The target was the molybdopterin synthase sulfur carrier subunit from Heyndrickxia, a small protein that delivers sulfur during molybdenum cofactor biosynthesis. The site was a mostly hydrophobic patch of strands, with an acidic loop on one side and an arginine from a helix on the other.

Target sequence: MIKVMLFAQLREQVGEAEIKIDAFEGSVKDLLDYLLEKYSLLNIENLMIAVNEEFSPTDTVLQKGDVVALIPPVSGG

Starting binder, a helical minibinder of 76 residues: SNESEKKIAKKRVKILKELVEESPSPYKEPMLYLVRIMERGIEKGMVPASLISGLGAIESLDPELVKRYKELIKNQ

In silico complex, binder last:
Amino acid sequence: MIKVMLFAQLREQVGEAEIKIDAFEGSVKDLLDYLLEKYSLLNIENLMIAVNEEFSPTDTVLQKGDVVALIPPVSGG
Amino acid sequence: SNESEKKIAKKRVKILKELVEESPSPYKEPMLYLVRIMERGIEKGMVPASLISGLGAIESLDPELVKRYKELIKNQ
Repeated sequence: MIKVMLFAQLREQVGEAEIKIDAFEGSVKDLLDYLLEKYSLLNIENLMIAVNEEFSPTDTVLQKGDVVALIPPVSGG
Repeated sequence: SNESEKKIAKKRVKILKELVEESPSPYKEPMLYLVRIMERGIEKGMVPASLISGLGAIESLDPELVKRYKELIKNQ
């Protein structure tokens, strides 16, 4: 099982603060592709990604128990 | 230069952390998680990226907290 934490516009588009995915195999890039299709997400370019509290590249391979934070850019006011 | 940026960033994240720790927000825990991501990114030398991304995500959860943070760092 992996846990995906969602922030800002991703949290709003999905409607949840976190997602739990059983038996996921693949990289962060594969995870993003899966989420794009499942939730029909829009405008999710330029994400900052953290795996287990560390900023990580999209080719990072995910393992059981990983926590992935997806941090989109936000315009602050 | 890089060490100077890291020192300033660590001070700023400490201020942000203290505001989050005292916050009554129901989003306190996810904000603390974002602070830890920021701290680790800064330690690895990802200073502008860590500050911008983490602060933006926290602002989406509690814009008033970030407004107070910005006021505090203006007085430095």

All structures and binding outcomes here were estimated computationally, and none was measured.

In the starting complex, binder helix 2 laid Y33 on target M5 and E53, L34 on target F7 and I71, and I37 on target A50, E53, F55 and I71. Its R36 and R40 formed salt bridges with target E53, and K44 with target E54. M46, in the following loop, rested on target F55. From helix 3, S53 met target M48, A57 and L61 met target F7, and S60 hydrogen-bonded to the backbone of target A8. Below, residues belong to the binder unless marked as the target's, and the parent sequence is the best design up to that point.

The I37W/L61F design was predicted to be about as good a binder as the parent sequence. W37 kept the isoleucine's contacts and added target M48 and E54, while F61 reached beyond target F7 to R11 and A17. Both aromatics found room, but touching more of the target brought no net benefit, and neither was kept.

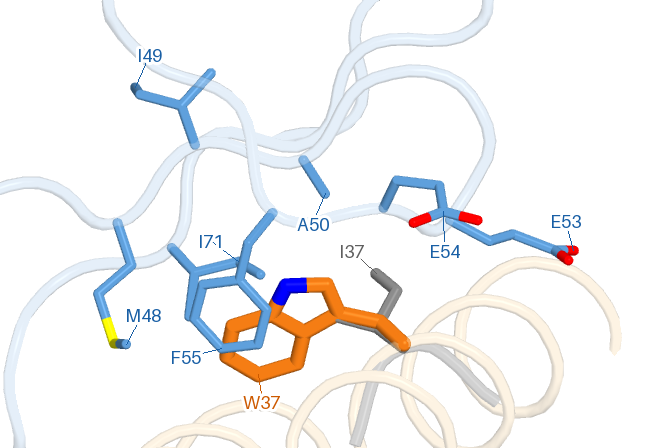
I37W among target M48, A50, E53, E54, F55 and I71, with the old side chain gray, the new one orange and target residues blue. Here and below, any dashes link polar atoms that lie close in one sampled model; the text goes by what most predictions agree on, which may be fewer bonds.

Introducing Y27D/R40K/E43A gave an improvement in predicted binding. Y27, in a loop, had only grazed target R11, whereas D27 formed a salt bridge with it. K40 preserved the bridge to target E53, and position 43 had no steady contact either way. S60 lost its backbone hydrogen bond. The new charge pair seemed the likeliest source of the gain, though it was not tested alone. All three edits entered the parent sequence.

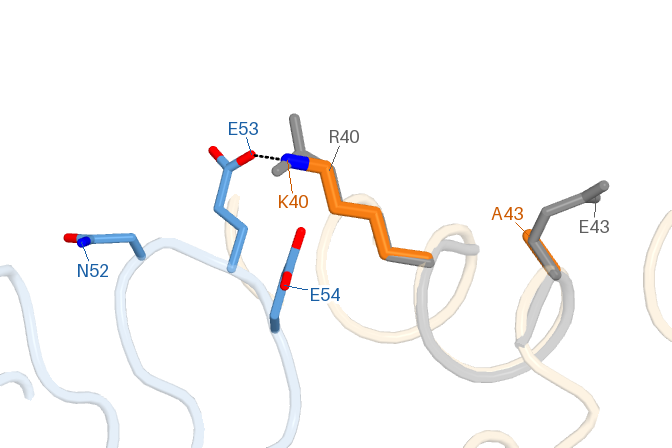
R40K and E43A, shown with target N52, E53 and E54.

In modelled binding, R36K/I37P/S50A fell far short of the parent sequence. K36 still bridged to target E53, P37 still touched target A50, E53 and F55, and the new alanine settled against target F55. However, K40 lost its hold on target E53. Proline lacks the amide hydrogen a helix needs, so it may have disturbed helix 2 at the centre of the interface.

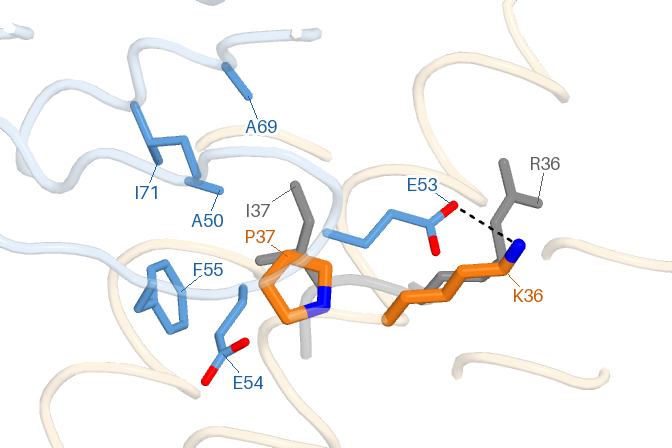
I37P and R36K beside target A50, E53 and F55.

For R36A/K44E/L61I, binding probably deteriorated a great deal, going by the prediction. A36 touched target E53 but could not pair with its charge, and E44 put a carboxylate near target E54 where a salt bridge had been. I61 kept target F7 but lost the leucine's contact with target R11. Removing two positive charges and adding a negative one plausibly suited the acidic loop poorly.

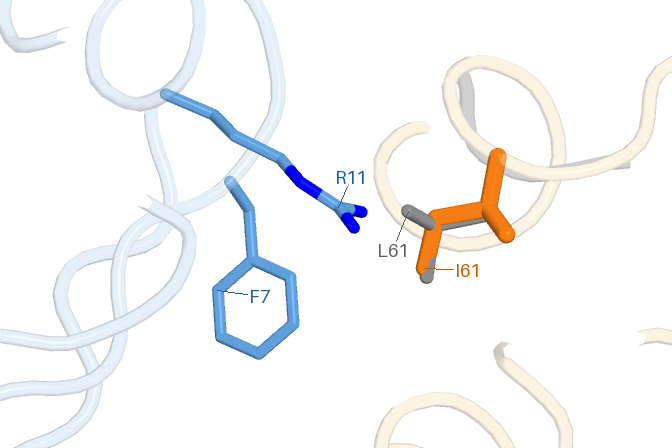
L61I with target F7 and R11.

Next came A49T/S53T, and binding rose, per the model. On helix 3, A49 had only brushed target M48, and T49 now sat against it. T53 kept the serine's contact with target M48 and added target F55 and I71. Threonine is only a little larger than either original, and its methyl group likely helped fill space over this hydrophobic surface. The pair was carried forward together.

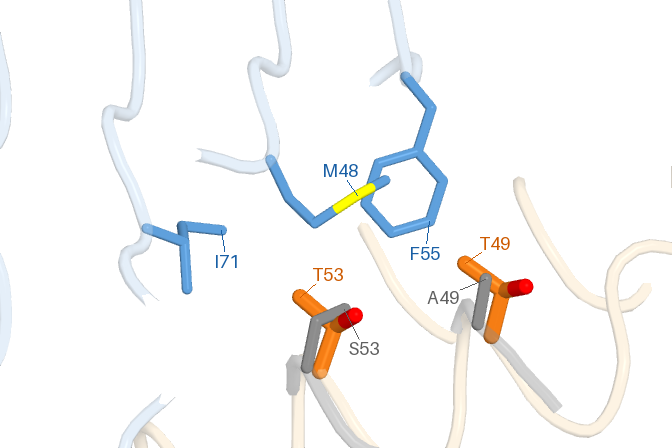
S53T and A49T against target M48, F55 and I71.

The L34E/A57S design was predicted to be a far worse binder than the parent sequence, and no reliable bound arrangement emerged. L34 had covered target F7 and I71, while A57 had lightly touched target I71 and V74. There were no new contacts to inspect, but burying a carboxylate against nonpolar side chains is costly, which made E34 the stronger suspect.

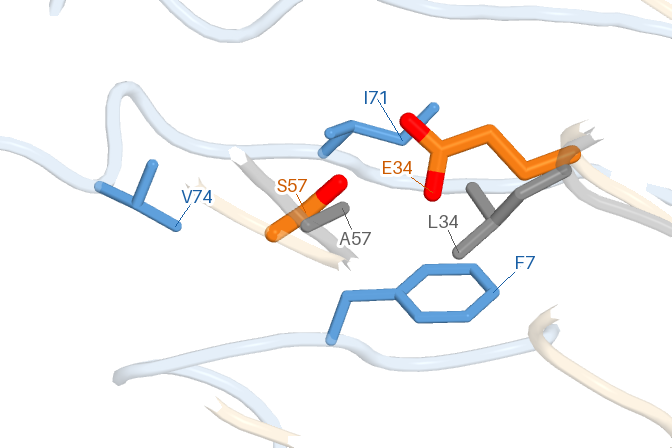
A57S and L34E laid onto the parent's pose, near target F7, I71 and V74.

Introducing L34M/T53L/L61F brought a steep decline in predicted binding. M34 retained target F7 and I71, L53 kept target M48 and I71 but lost F55, and F61 added target A17. Since F61 had appeared earlier without a net penalty, a poorer fit at 34 or 53 seemed more likely. The modest contact changes did not explain the size of the drop.

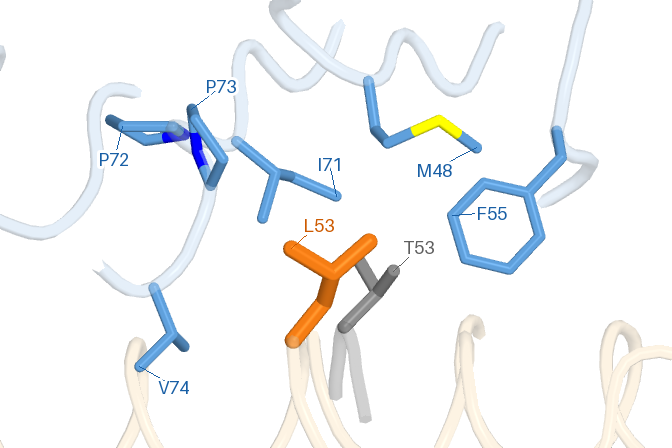
T53L with target M48, F55 and I71 through V74.

The computed binding of R12K/K44R/L51M paralleled that of the parent sequence. Positions 12 and 51 had no steady contact with the target before or after. R44 kept the salt bridge to target E54 and added a hydrogen bond to the backbone of target F55, with no evident payoff. The parent sequence stayed as it was.

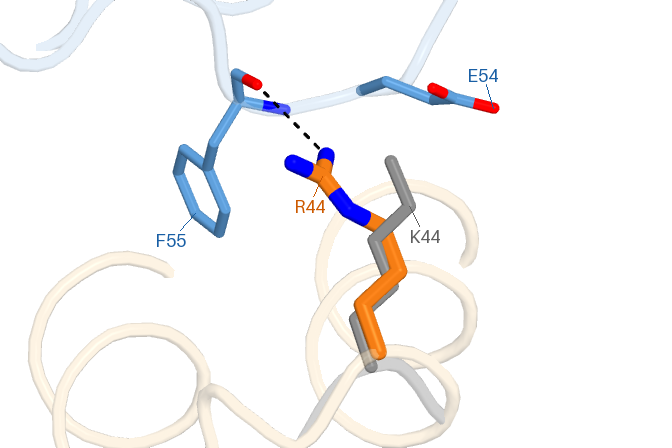
K44R beside target E54 and F55.

For K44R/S50A, predicted binding persisted essentially unchanged. R44 made the same bridge and backbone hydrogen bond, and residue 50 only skimmed target F55 as either serine or alanine. This suggested that lysine already supplied what was useful at 44, a positive charge near target E54. Neither edit was kept.

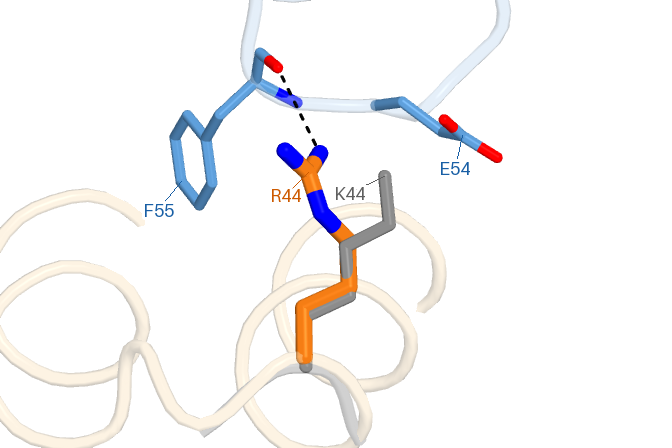
Target E54 and F55 with the K44R edit.

With L34I/K40N/M46E, binding dropped sharply, per the model. I34 still met target F7 and I71. N40 traded the salt bridge with target E53 for a hydrogen bond to its backbone, and E46 barely reached target F55, which the methionine had covered. Lost hydrophobic cover and a more negative surface near the acidic loop could both have hurt, as could the different branching at 34.

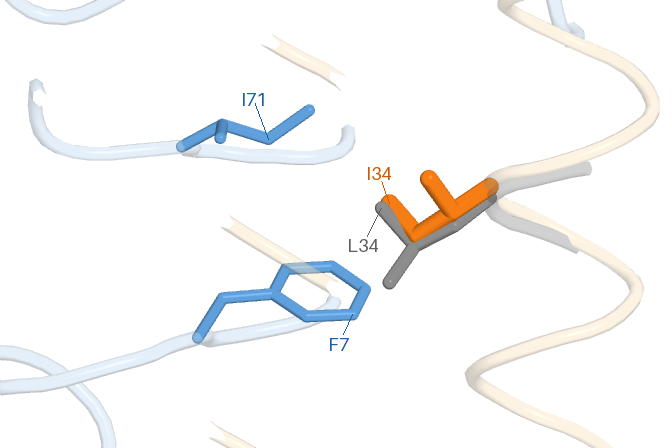
L34I against target F7 and I71.

The K40V/L61E design was a worse predicted binder than the parent sequence. V40 touched target E53 and E54 without a salt bridge, while E61 stayed on target F7 and gained a bridge to target R11. Exchanging one charge pair for another did not break even, perhaps because glutamate was a poor substitute for leucine beside an aromatic ring.

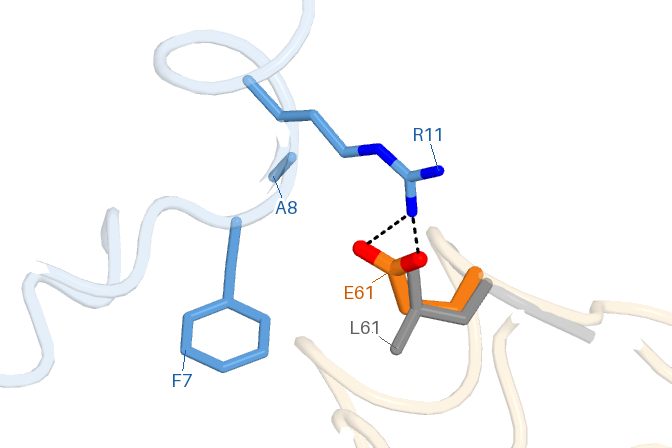
L61E with target F7, A8 and R11.

Introducing Y33F/I37V/K40I produced no real shift in predicted binding. F33 lost the tyrosine's hydrogen bond to the backbone of target E53 and added target A69, and V37 kept the isoleucine's partners. I40 leaned on target E53 without pairing charges, and P30 settled onto target F7. Apparently neither that hydrogen bond nor the bridge from 40 was indispensable, which cast more suspicion on the other edits in the previous two designs. The parent sequence was retained.

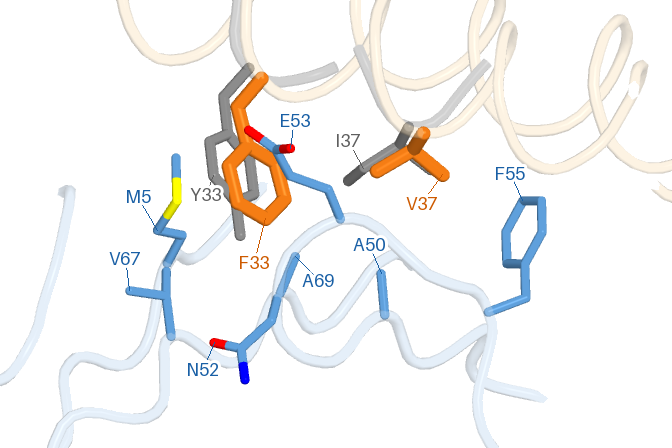
Y33F and I37V among target M5, A50, E53, F55, V67 and A69.

Predicted binding for L34S/I37P/S60D underperformed the parent sequence by a wide margin, and the binder could not be placed on the target with confidence. L34 and I37 had covered the hydrophobic centre of the site, and S60 had rested on target A8. A small polar residue at 34 and a proline one turn later probably undermined both the packing and the helix carrying it.

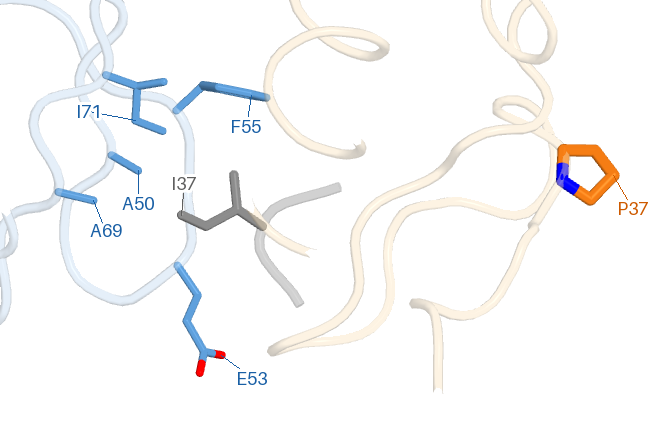
I37P laid onto the parent's pose, near target A50, E53, F55 and I71.

For P30I/R36F/S60D, binding was expected to deteriorate severely. I30 lay on target F7 and A8, F36 gave up the salt bridge to target E53, and D60 left target A8 to graze P73. The whole binder shifted, with E29 replacing D27 as the partner of target R11 and Y33 losing its packing against target E53 and V67. With so much rearranged, no single edit could be blamed.

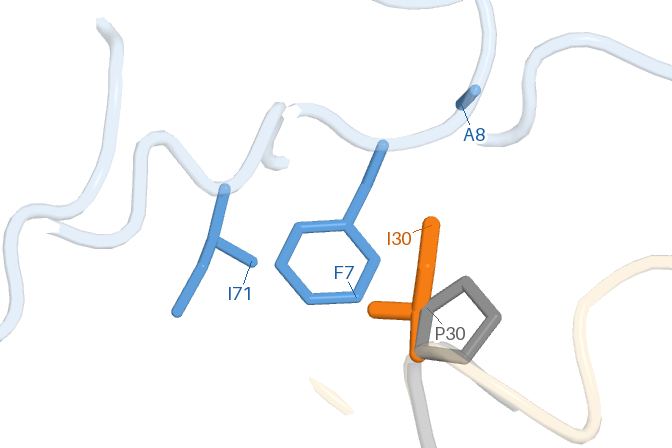
P30I with target F7, A8 and I71, the old binder laid onto the new pose.

When K44N/S50F/S60N was tried, binding fell, per the model. N44 lost the bridge to target E54 and found no other partner, while N60 stayed on target A8. F50 gained target M48 and F55, but T53 lost its own contact with that phenylalanine. The large ring may simply have displaced existing packing, leaving the missing charge pair uncompensated.

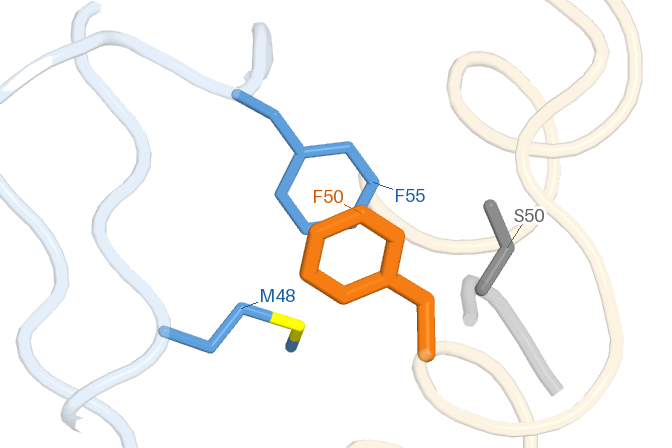
S50F beside target M48 and F55.

The I37R/S50I/L61Q design came out as a far worse predicted binder than the parent sequence, with no trustworthy bound structure. I37 had occupied the surface around target A50 and F55, S50 had been marginal, and L61 had met target F7 and R11. A long charged side chain in the central hydrophobic position was a plausible cause, possibly compounded by the polar glutamine at 61.

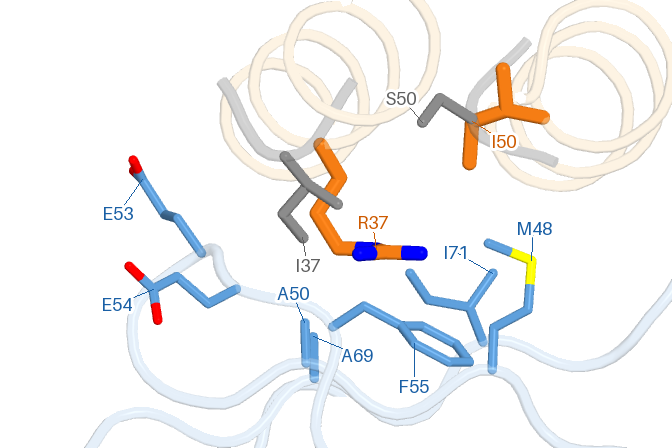
I37R and S50I with target M48, A50, E53, F55 and I71.

Introducing E3L/Y33T/I52R improved predicted binding. Positions 3 and 52 made no steady target contact in either form. Y33 had touched target M5, E53 and V67, whereas T33 touched only M5. Meanwhile P30 came to rest on target F7, and L61 lost target R11. A smaller residue at 33 may have let helix 2 seat differently, or R52 may have favored the acidic target from a distance, but the contacts did not settle it. This design became the parent sequence.

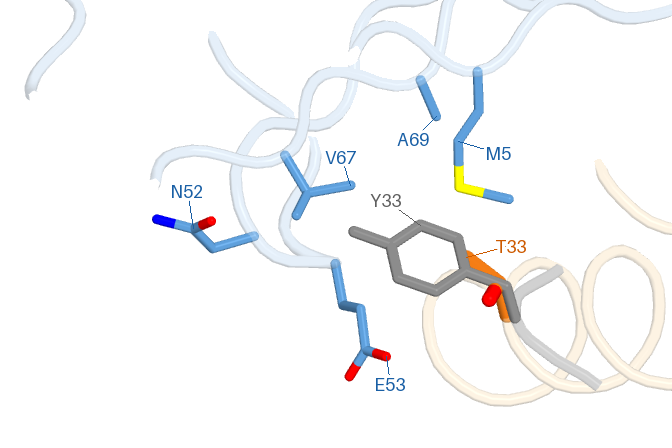
Y33T with target M5, N52, E53, V67 and A69.

The modelled binding of K17R/K44R/S50A matched that of the new parent sequence. Position 17 on helix 1 stayed out of contact, R44 kept the bridge to target E54, and the alanine at 50 only brushed target F55. These conservative edits left the interface chemistry much the same and were not carried forward.

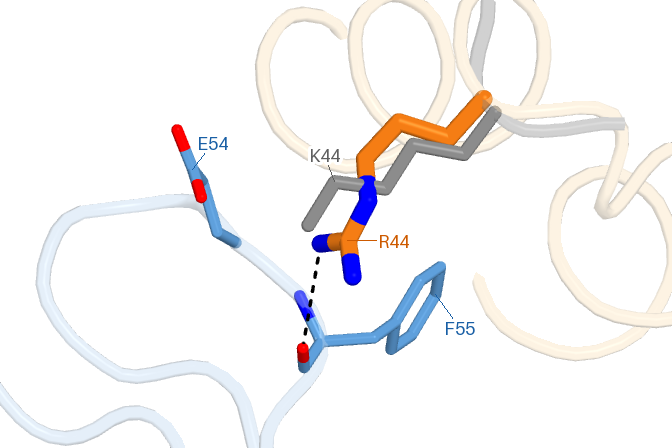
K44R shown next to target E54 and F55.

For L3E/K10Q/E18K, binding probably stayed level, according to the prediction, and the parent sequence stood. None of these helix 1 positions had a steady target contact before or after. Since glutamate returned to position 3 without a net cost, the earlier gain more likely came from Y33T, I52R or both.

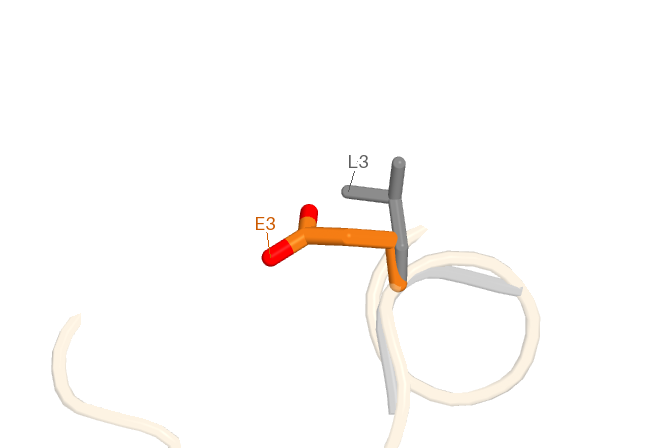
L3E, with no target residue close enough to be drawn.

The best design overall was the one made by E3L/Y33T/I52R, which also carried Y27D/R40K/E43A and A49T/S53T. It was predicted to bind far better than the starting binder, and its interface was modelled with confidence.

Final sequence: SNLSEKKIAKKRVKILKELVEESPSPDKEPMLTLVRIMEKGIAKGMVPTSLRTGLGAIESLDPELVKRYKELIKNQ

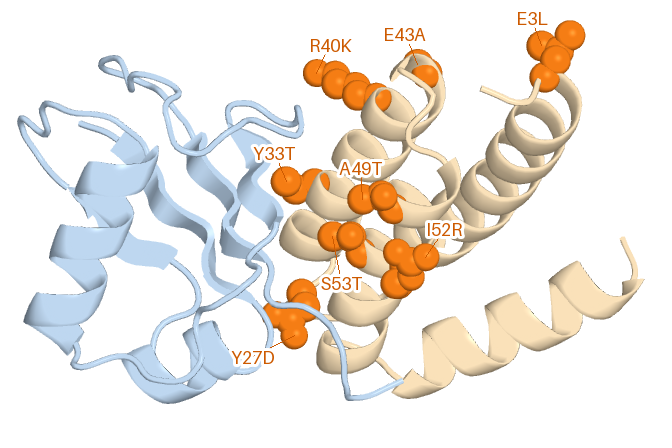
The whole final complex, with the target pale blue, the binder pale orange and side chains that differ from the start as orange spheres.

Taken together, the predictions favored a hydrophobic centre on an unbroken helix 2, with leucine at 34 over target F7 and I71 and a nonpolar residue at 37 over target A50 and F55. Valine and tryptophan were both tolerated at 37, whereas every design that replaced L34 fared far worse, though always alongside other edits. Around that centre, the favored design had threonines at 49 and 53 on target M48, M46 on target F55, P30 and L61 on target F7, and a small serine at 60 against target A8. Threonine was enough at 33 to meet target M5.

At the edges, the predictions favored complementary charge: aspartate at 27 for target R11, arginine at 36 for target E53, and lysine or arginine at 44 for target E54, with the charge at 40 more negotiable. Judging from the combined edits, the things to avoid were proline at 37, charged or polar residues in the hydrophobic positions, acids facing the target's acidic loop, and extra bulk on helix 3 that cost residue 53 its contact with target F55.